# A nanobody against a plasmid stabilization protein, replacement by replacement

A phenylalanine, surrounded by leucines and acidic side chains on a largely helical surface, is the landmark of this site. The target is a plasmid stabilization protein from Verrucomicrobiota, possibly just one domain of it. All structures and outcomes here reflect how a prediction model sees the interface, not laboratory measurement.

Target: MKSQPVEYLERIEDDLLQAFDFYDSWLADGAEKFTEKFDDAIRWIEWNPELYPKKYRFYRRVILQRSYYAVYYVIEERVTTVVAVLDMRQEPKRIRQMLEARRKLLRAKRNQKWRR

Starting nanobody: EVQLLESGGGLVQPGGSLRLSCAASGRLRVIFTMAWFRQAPGKERELVSEISIVGSTNYADSVKGRFTISRDNSKNTLYLQMNSLKPEDTAVYYCNAILVSRSSKSSYWGQGTLVTVSS

Co-folded model of the target and the binder:
């Protein structure tokens, strides 16, 4: 399997803010602990994008170790794009709706580049 | 409280290079976003570059290709490598950090470091 760089949708910052708020309200140094788990997962995704299974259509999912959160990503030709970081306790239908909304943002980002 | 200390400013000729540093100290939490802003005399403060906790970067069009932002999360230090400097880059450069805590964000600013590009 071929490693490739990881990119992020802009909305990932909003997802991380929600996760930080939750973990800080729950654990001492919660946001820091979450960040360590997130960083570890990203290193693995970069090393082998196919490491984690598809869970909905072409979206792959890694569950952050000992956490309620998961990282959703898609493998593209030359990059791997993180599209969502979501609390797994949400209703599955709501998660799928979020992923579809994020897909529209990704498609717009790629079209914008190629229209030049 | 968090304190930001910029360094690396100075006088340089056009075409030259400088490397700015910003060290964060104090009661640090998760630093979500770090950025460089600049303010030239008589102008509004403007964003030069920013880098998120996920390493995503943005650059003002006027500096794209010449400036490179980076951060070392383990040291809570922000860098700005400035190459091919122009007189229009002359400004006070400010470090900015956004920290996240519970249901709030806190924005912190350094005192600034002067960059003068002149022959």
């Amino acid at each position: 399997m071929k490693s490739q760089p990881v990119e992020y949708l802009e909305r990932i910052e909003d997802d991380l803010l929600q996760a930080f708020d939750f973990y800080d309200s729950w654990l001492a140094d919660g946001a820091e602990k979450f960040t360590e788990k997130f960083d570890d997962a990203i290193r693995w995704i970069e090393w082998n994008p196919e490491l984690y299974p598809k869970k909905y259509r072409f979206y792959r999912r890694v569950i952050l170790q000992r956490s309620y959160y998961a990282v959703y990503y898609v493998i593209e030709e030359r990059v791997t794009t993180v599209v969502a970081v979501l609390d797994m306790r949400q209703e599955p239908k709501r998660i799928r709706q979020m992923l579809e909304a994020r897909r529209k943002l990704l498609r717009a980002k790629r079209n914008q580049k190629w229209r030049r | 409280e968090v304190q930001l200390l910029e360094s690396g400013g100075g006088l340089v000729q056009p075409g030259g290079s400088l490397r700015l540093s910003c060290a964060a100290s104090g009661r640090l939490r998760v630093i979500f976003t770090m950025a460089w802003f600049r303010q030239a005399p008589g102008k509004e403060r403007e964003l030069v570059s920013e880098i998120s906790i996920v390493g995503s970067t943005n650059y003002a069009d006027s500096v794209k290709g010449r400036f490179t932002i980076s951060r070392d999360n383990s040291k809570n230090t922000l860098y700005l490598q400035m190459n091919s400097l122009k007189p229009e880059d002359t400004a006070v450069y400010y470090c900015n950090a956004i920290l996240v805590s519970r249901s709030s964000k806190s924005s912190y600013w350094g005192q600034g470091t002067l960059v003068t590009v002149s022959s």

Numbering is sequential along each chain, with no antibody scheme. Every replacement is in the nanobody, and each candidate is compared with the working design, the best one so far.

## 1. S101K and S106T

This CDR3 pair is predicted to be strongly beneficial. The starting nanobody has no reliable placement, but now K101 forms a salt bridge with target D24. T106 makes no lasting contact, so the lysine is the likelier contributor, though neither is tested alone. Both enter the working design.

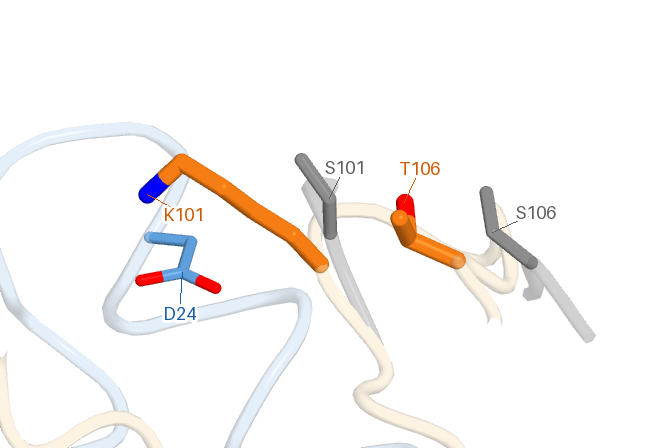
S101K and S106T with target D24, showing old side chains in gray, new ones in orange and target residues in blue. Each close-up shows one of several predicted models, with close polar atoms joined by dashes; the text goes by what most predictions agree on, which may be fewer bonds.

## 2. S52A

With S52A in CDR2, a much weaker binder is expected. The serine hydrogen bonds to target E13. Alanine lacks that hydroxyl and the model can no longer place the nanobody confidently, suggesting that this small polar contact helps set the orientation. Serine stays.

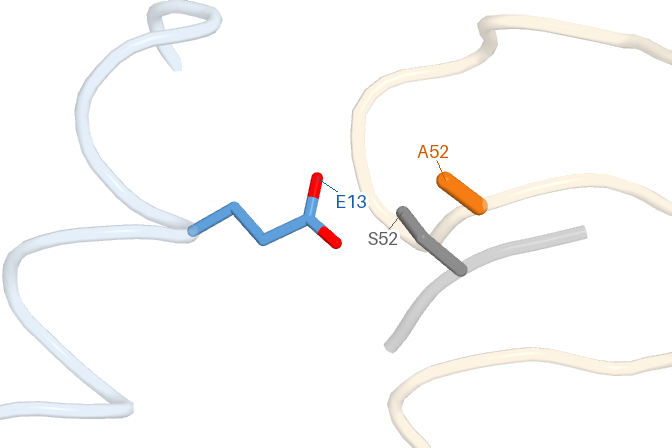
S52A beside target E13.

## 3. L28Y and V54F

Together these are predicted to be highly deleterious, and the pose becomes uncertain. Previously, L28 in CDR1 only grazes target E32, while V54 in CDR2 rests against target Y8, I12 and E13. A ring may be too bulky at 54, but the tyrosine could also be responsible. Neither is kept.

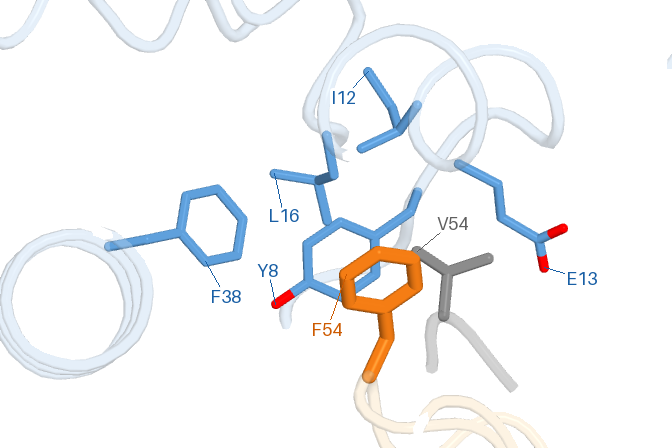
V54F among target Y8, I12, E13, L16 and F38.

## 4. R102N

R102N in CDR3 is expected to give a stronger binder. Arginine lies against target D24 without forming a salt bridge. Asparagine keeps that contact and adds a backbone hydrogen bond, while nanobody K101 gains a salt bridge to target E32. The shorter residue may let the loop settle more closely. It is carried forward.

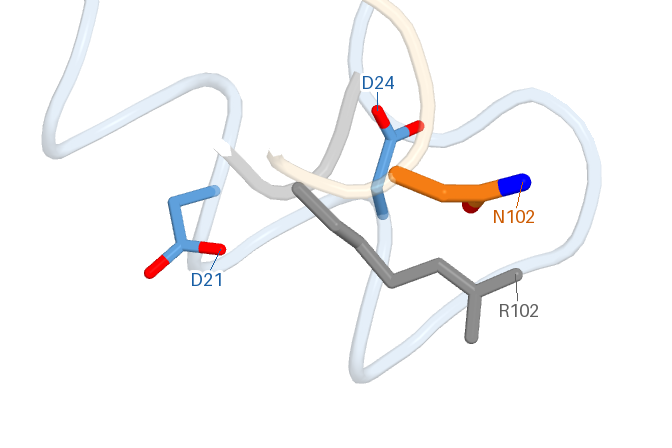
R102N near target D21 and D24.

## 5. V54I and S56R

The prediction for these CDR2 replacements is beneficial. S56 only brushes target E10 and E13, whereas arginine forms salt bridges with both and packs against E10, a natural match for two acids. I54 retains target Y8 and E13 but loses I12, and nanobody S52 packs less against E13. Both replacements join the working design.

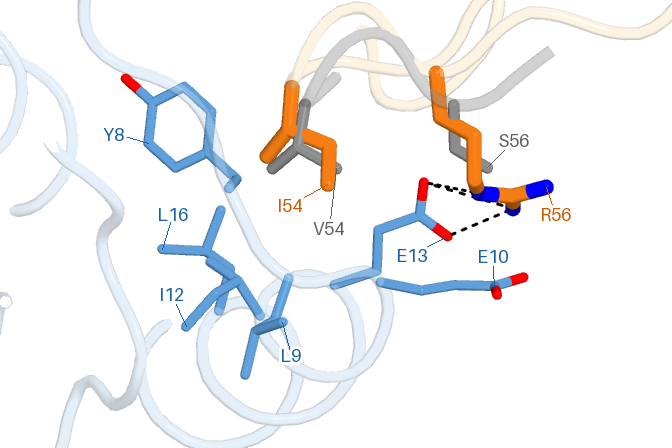
V54I and S56R with target Y8, L9, E10, I12, E13 and L16.

## 6. F32Y and R56L

This candidate is expected to bind far more weakly. F32 in CDR1 packs against target E13, L17 and F20; tyrosine hydrogen bonds to E13 but keeps only the L17 packing. Leucine at 56 still touches target E10, yet cannot form either salt bridge. Both losses could matter, and the pair is dropped.

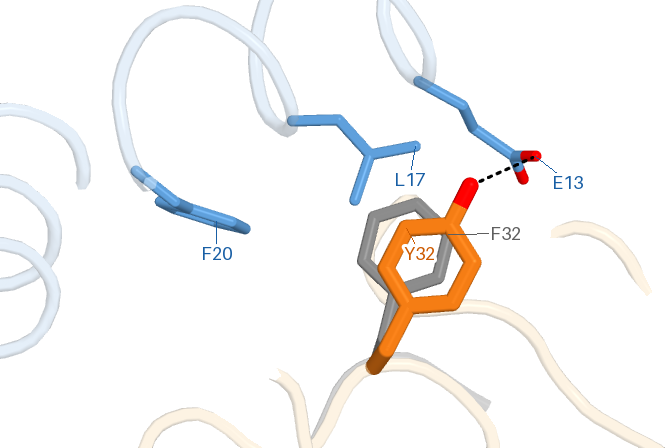
F32Y with target E13, L17 and F20.

## 7. V30N and I54V

Here the predicted effect is deleterious. V30 in CDR1 covers target F20, A31 and E32, while the polar asparagine reaches only A31. V54 regains target I12 and nanobody R29 picks up target E36, but nanobody K101 loses both salt bridges. Poorer hydrophobic packing at 30 is one plausible cause. The working design is unchanged.

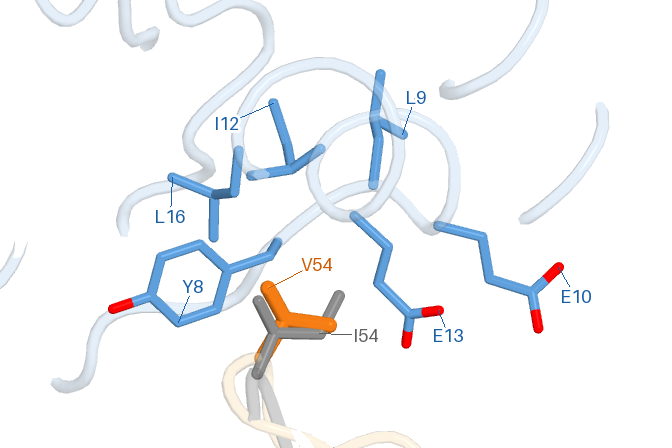
I54V with target Y8, L9, E10, I12, E13 and L16.

## 8. L28I and F32L

A much weaker binder is predicted from this CDR1 pair. Isoleucine, like L28, hardly meets target E32. L32 holds target L17 and F20 but misses E13. In CDR3, V100 loses target L17 and K101 loses target D24, and new salt bridges from nanobody R29 to target D29 and E32 evidently do not compensate. Leucine may fill the space less well than a flat ring. Both are discarded.

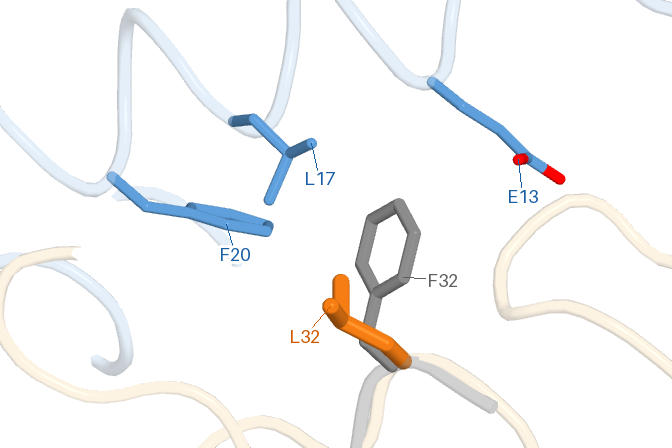
F32L with target E13, L17 and F20.

## 9. K101R

On its own, K101R is predicted to be deleterious. Lysine bridges target D24 and E32, while arginine merely skims D24. The charge is the same, so the larger guanidinium group probably fits poorly here. Lysine remains for now.

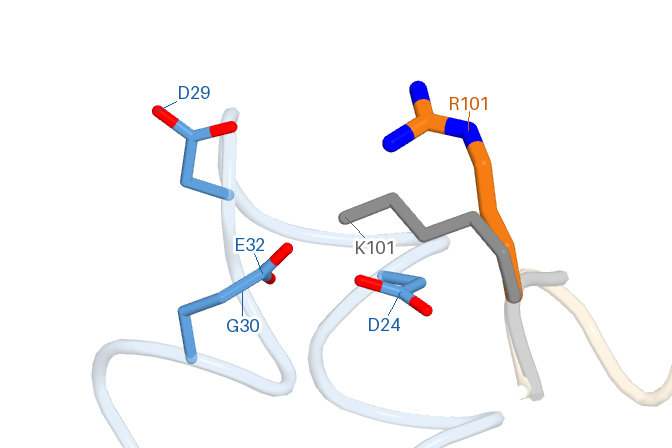
K101R near target D24, D29, G30 and E32.

## 10. T33A and K101G

These two are expected to strengthen binding. Position 33 in CDR1 has no persistent target contact before or after. Glycine gives up both lysine salt bridges and only lightly touches target D24 and A31.

The neighbors rearrange: nanobody V100 moves from target L17 to F20, and nanobody S103 trades a hydrogen bond to target D21 for a backbone one to D24. Glycine may allow a better loop shape, although T33A could contribute indirectly. Both are adopted.

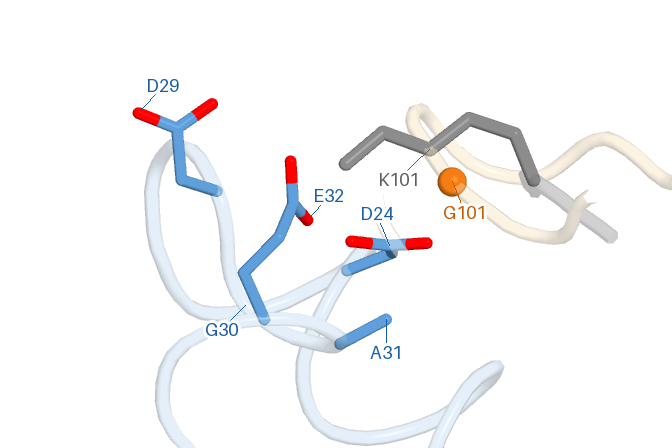
K101G near target D24, D29, G30, A31 and E32.

## 11. N102T and K105Y

The model rates this CDR3 pair as strongly deleterious. Where K105 barely reaches target L17, tyrosine packs against it and hydrogen bonds to target D21. However, T102 loses the backbone hydrogen bond to target D24, as does nanobody S103. Those bonds appear to be worth more than the new contacts. Neither replacement is retained.

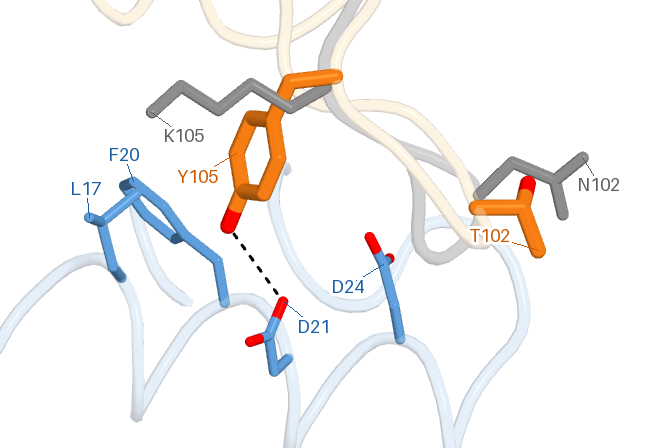
K105Y and N102T with target L17, F20, D21 and D24.

## 12. I54N and R56Y

Expected binding falls sharply with this CDR2 pair, and no dependable pose remains. In the working design, I54 packs against target Y8 and E13, and R56 lies along target E10 and bridges E13. Removing a hydrophobic side chain and a positive charge together leaves their separate costs unknown. Both are set aside.

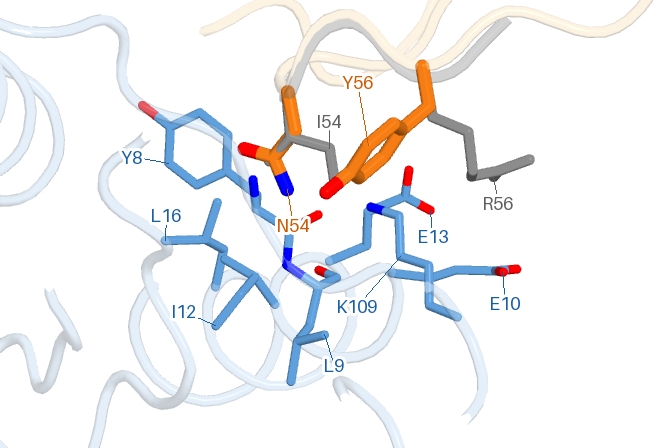
I54N and R56Y laid onto the earlier design's pose, with target Y8, L9, E10, I12, E13, L16 and K109.

## 13. F32A and S103N

This combination is predicted to be very deleterious. Alanine loses all of F32's packing against target E13, L17 and F20. N103 in CDR3 keeps the backbone hydrogen bond to target D24, adds packing there and bonds to the backbone of target D21. The missing ring is therefore the likelier cause. The pair is not kept.

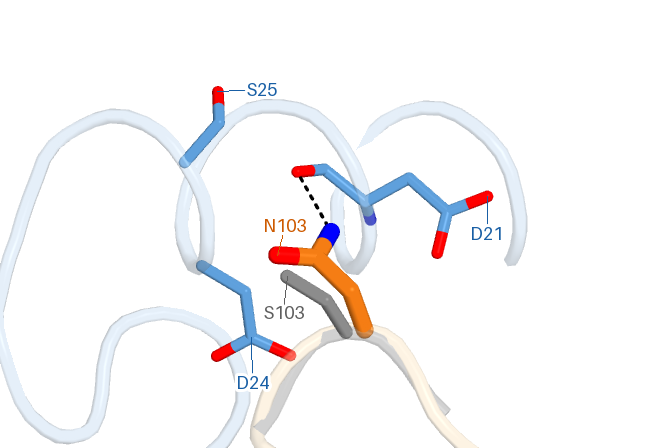
S103N near target D21, D24 and S25.

## 14. I54V and S103G

A weaker binder is expected from these replacements. Valine keeps target Y8 and E13 and adds I12, while glycine preserves the backbone hydrogen bond to target D24. The contacts do not explain the decline. I54 and S103 stay.

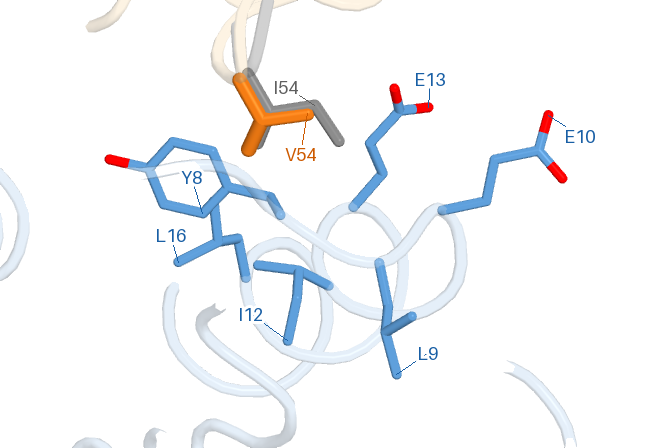
I54V with target Y8, L9, E10, I12, E13 and L16.

## 15. S103R

S103R is predicted to be neutral. Arginine keeps the backbone hydrogen bond to target D24, adds a salt bridge to target D21 and packs against D24 and S25. The cost of ordering and desolvating a long side chain may cancel those gains. Serine is retained.

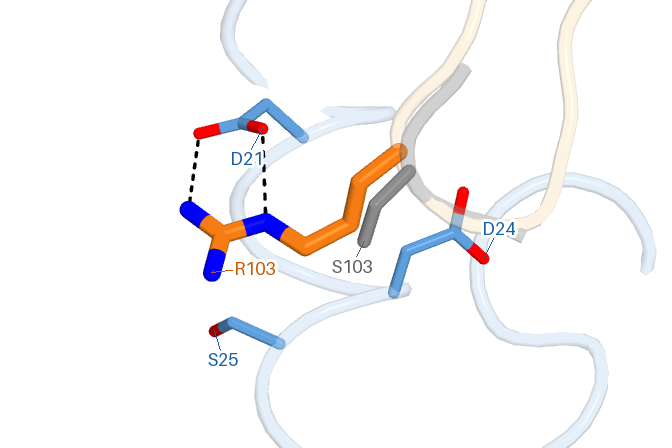
S103R near target D21, D24 and S25.

## 16. S103P

With proline at 103, the nanobody is expected to be a weaker binder. The position loses steady contact with the target, and nanobody N102 also loses its backbone hydrogen bond to target D24. Proline has no amide hydrogen and restricts the backbone, which could explain both losses. It is not adopted.

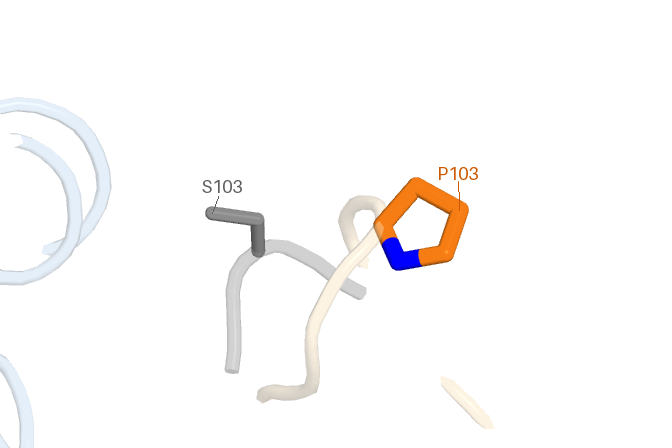
S103P, with the old binder laid onto the new pose and no target residue close enough to draw.

## The final design

Candidate 10 is the best overall, carrying T33A, V54I, S56R, S101G, R102N and S106T relative to the start. Its modelled interface is confident, and it is predicted to bind much more strongly than the starting nanobody.

Final nanobody: EVQLLESGGGLVQPGGSLRLSCAASGRLRVIFAMAWFRQAPGKERELVSEISIIGRTNYADSVKGRFTISRDNSKNTLYLQMNSLKPEDTAVYYCNAILVGNSSKTSYWGQGTLVTVSS

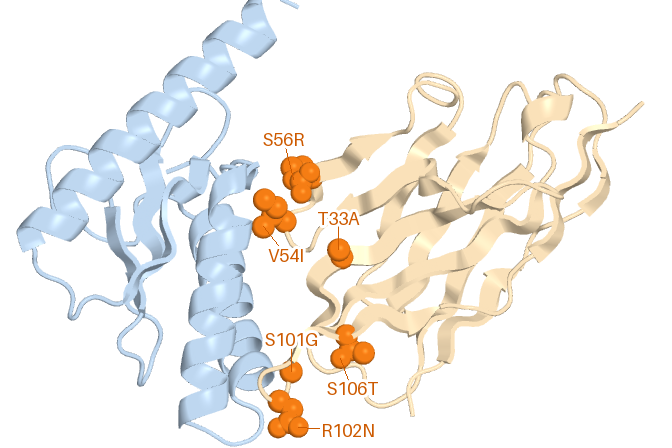
The final complex, with the target in pale blue, the nanobody in pale orange and side chains that differ from the start as orange spheres.

## What this target wants

The predictions favor a hydrophobic center with polar partners around it. Nanobody V30, F32, I53 and V100 gather on target F20, with F32 also covering target L17 and E13. Phenylalanine is preferred at 32: candidates with tyrosine, leucine or alanine all fare much worse, though each carries a second replacement.

In CDR2, the model favors serine at 52 and arginine at 56 to engage target E13, and a branched aliphatic residue at 54 against target Y8. In CDR1, R27 and R29 form salt bridges with target D29, though neither is varied.

CDR3 seems to depend more on shape than charge. Glycine at 101 accompanies the best result, with N102 and S103 making backbone hydrogen bonds to target D24. The predictions argue against alanine at 52, arginine at 101, proline at 103, and gaining peripheral contacts at the expense of the central packing or those backbone bonds.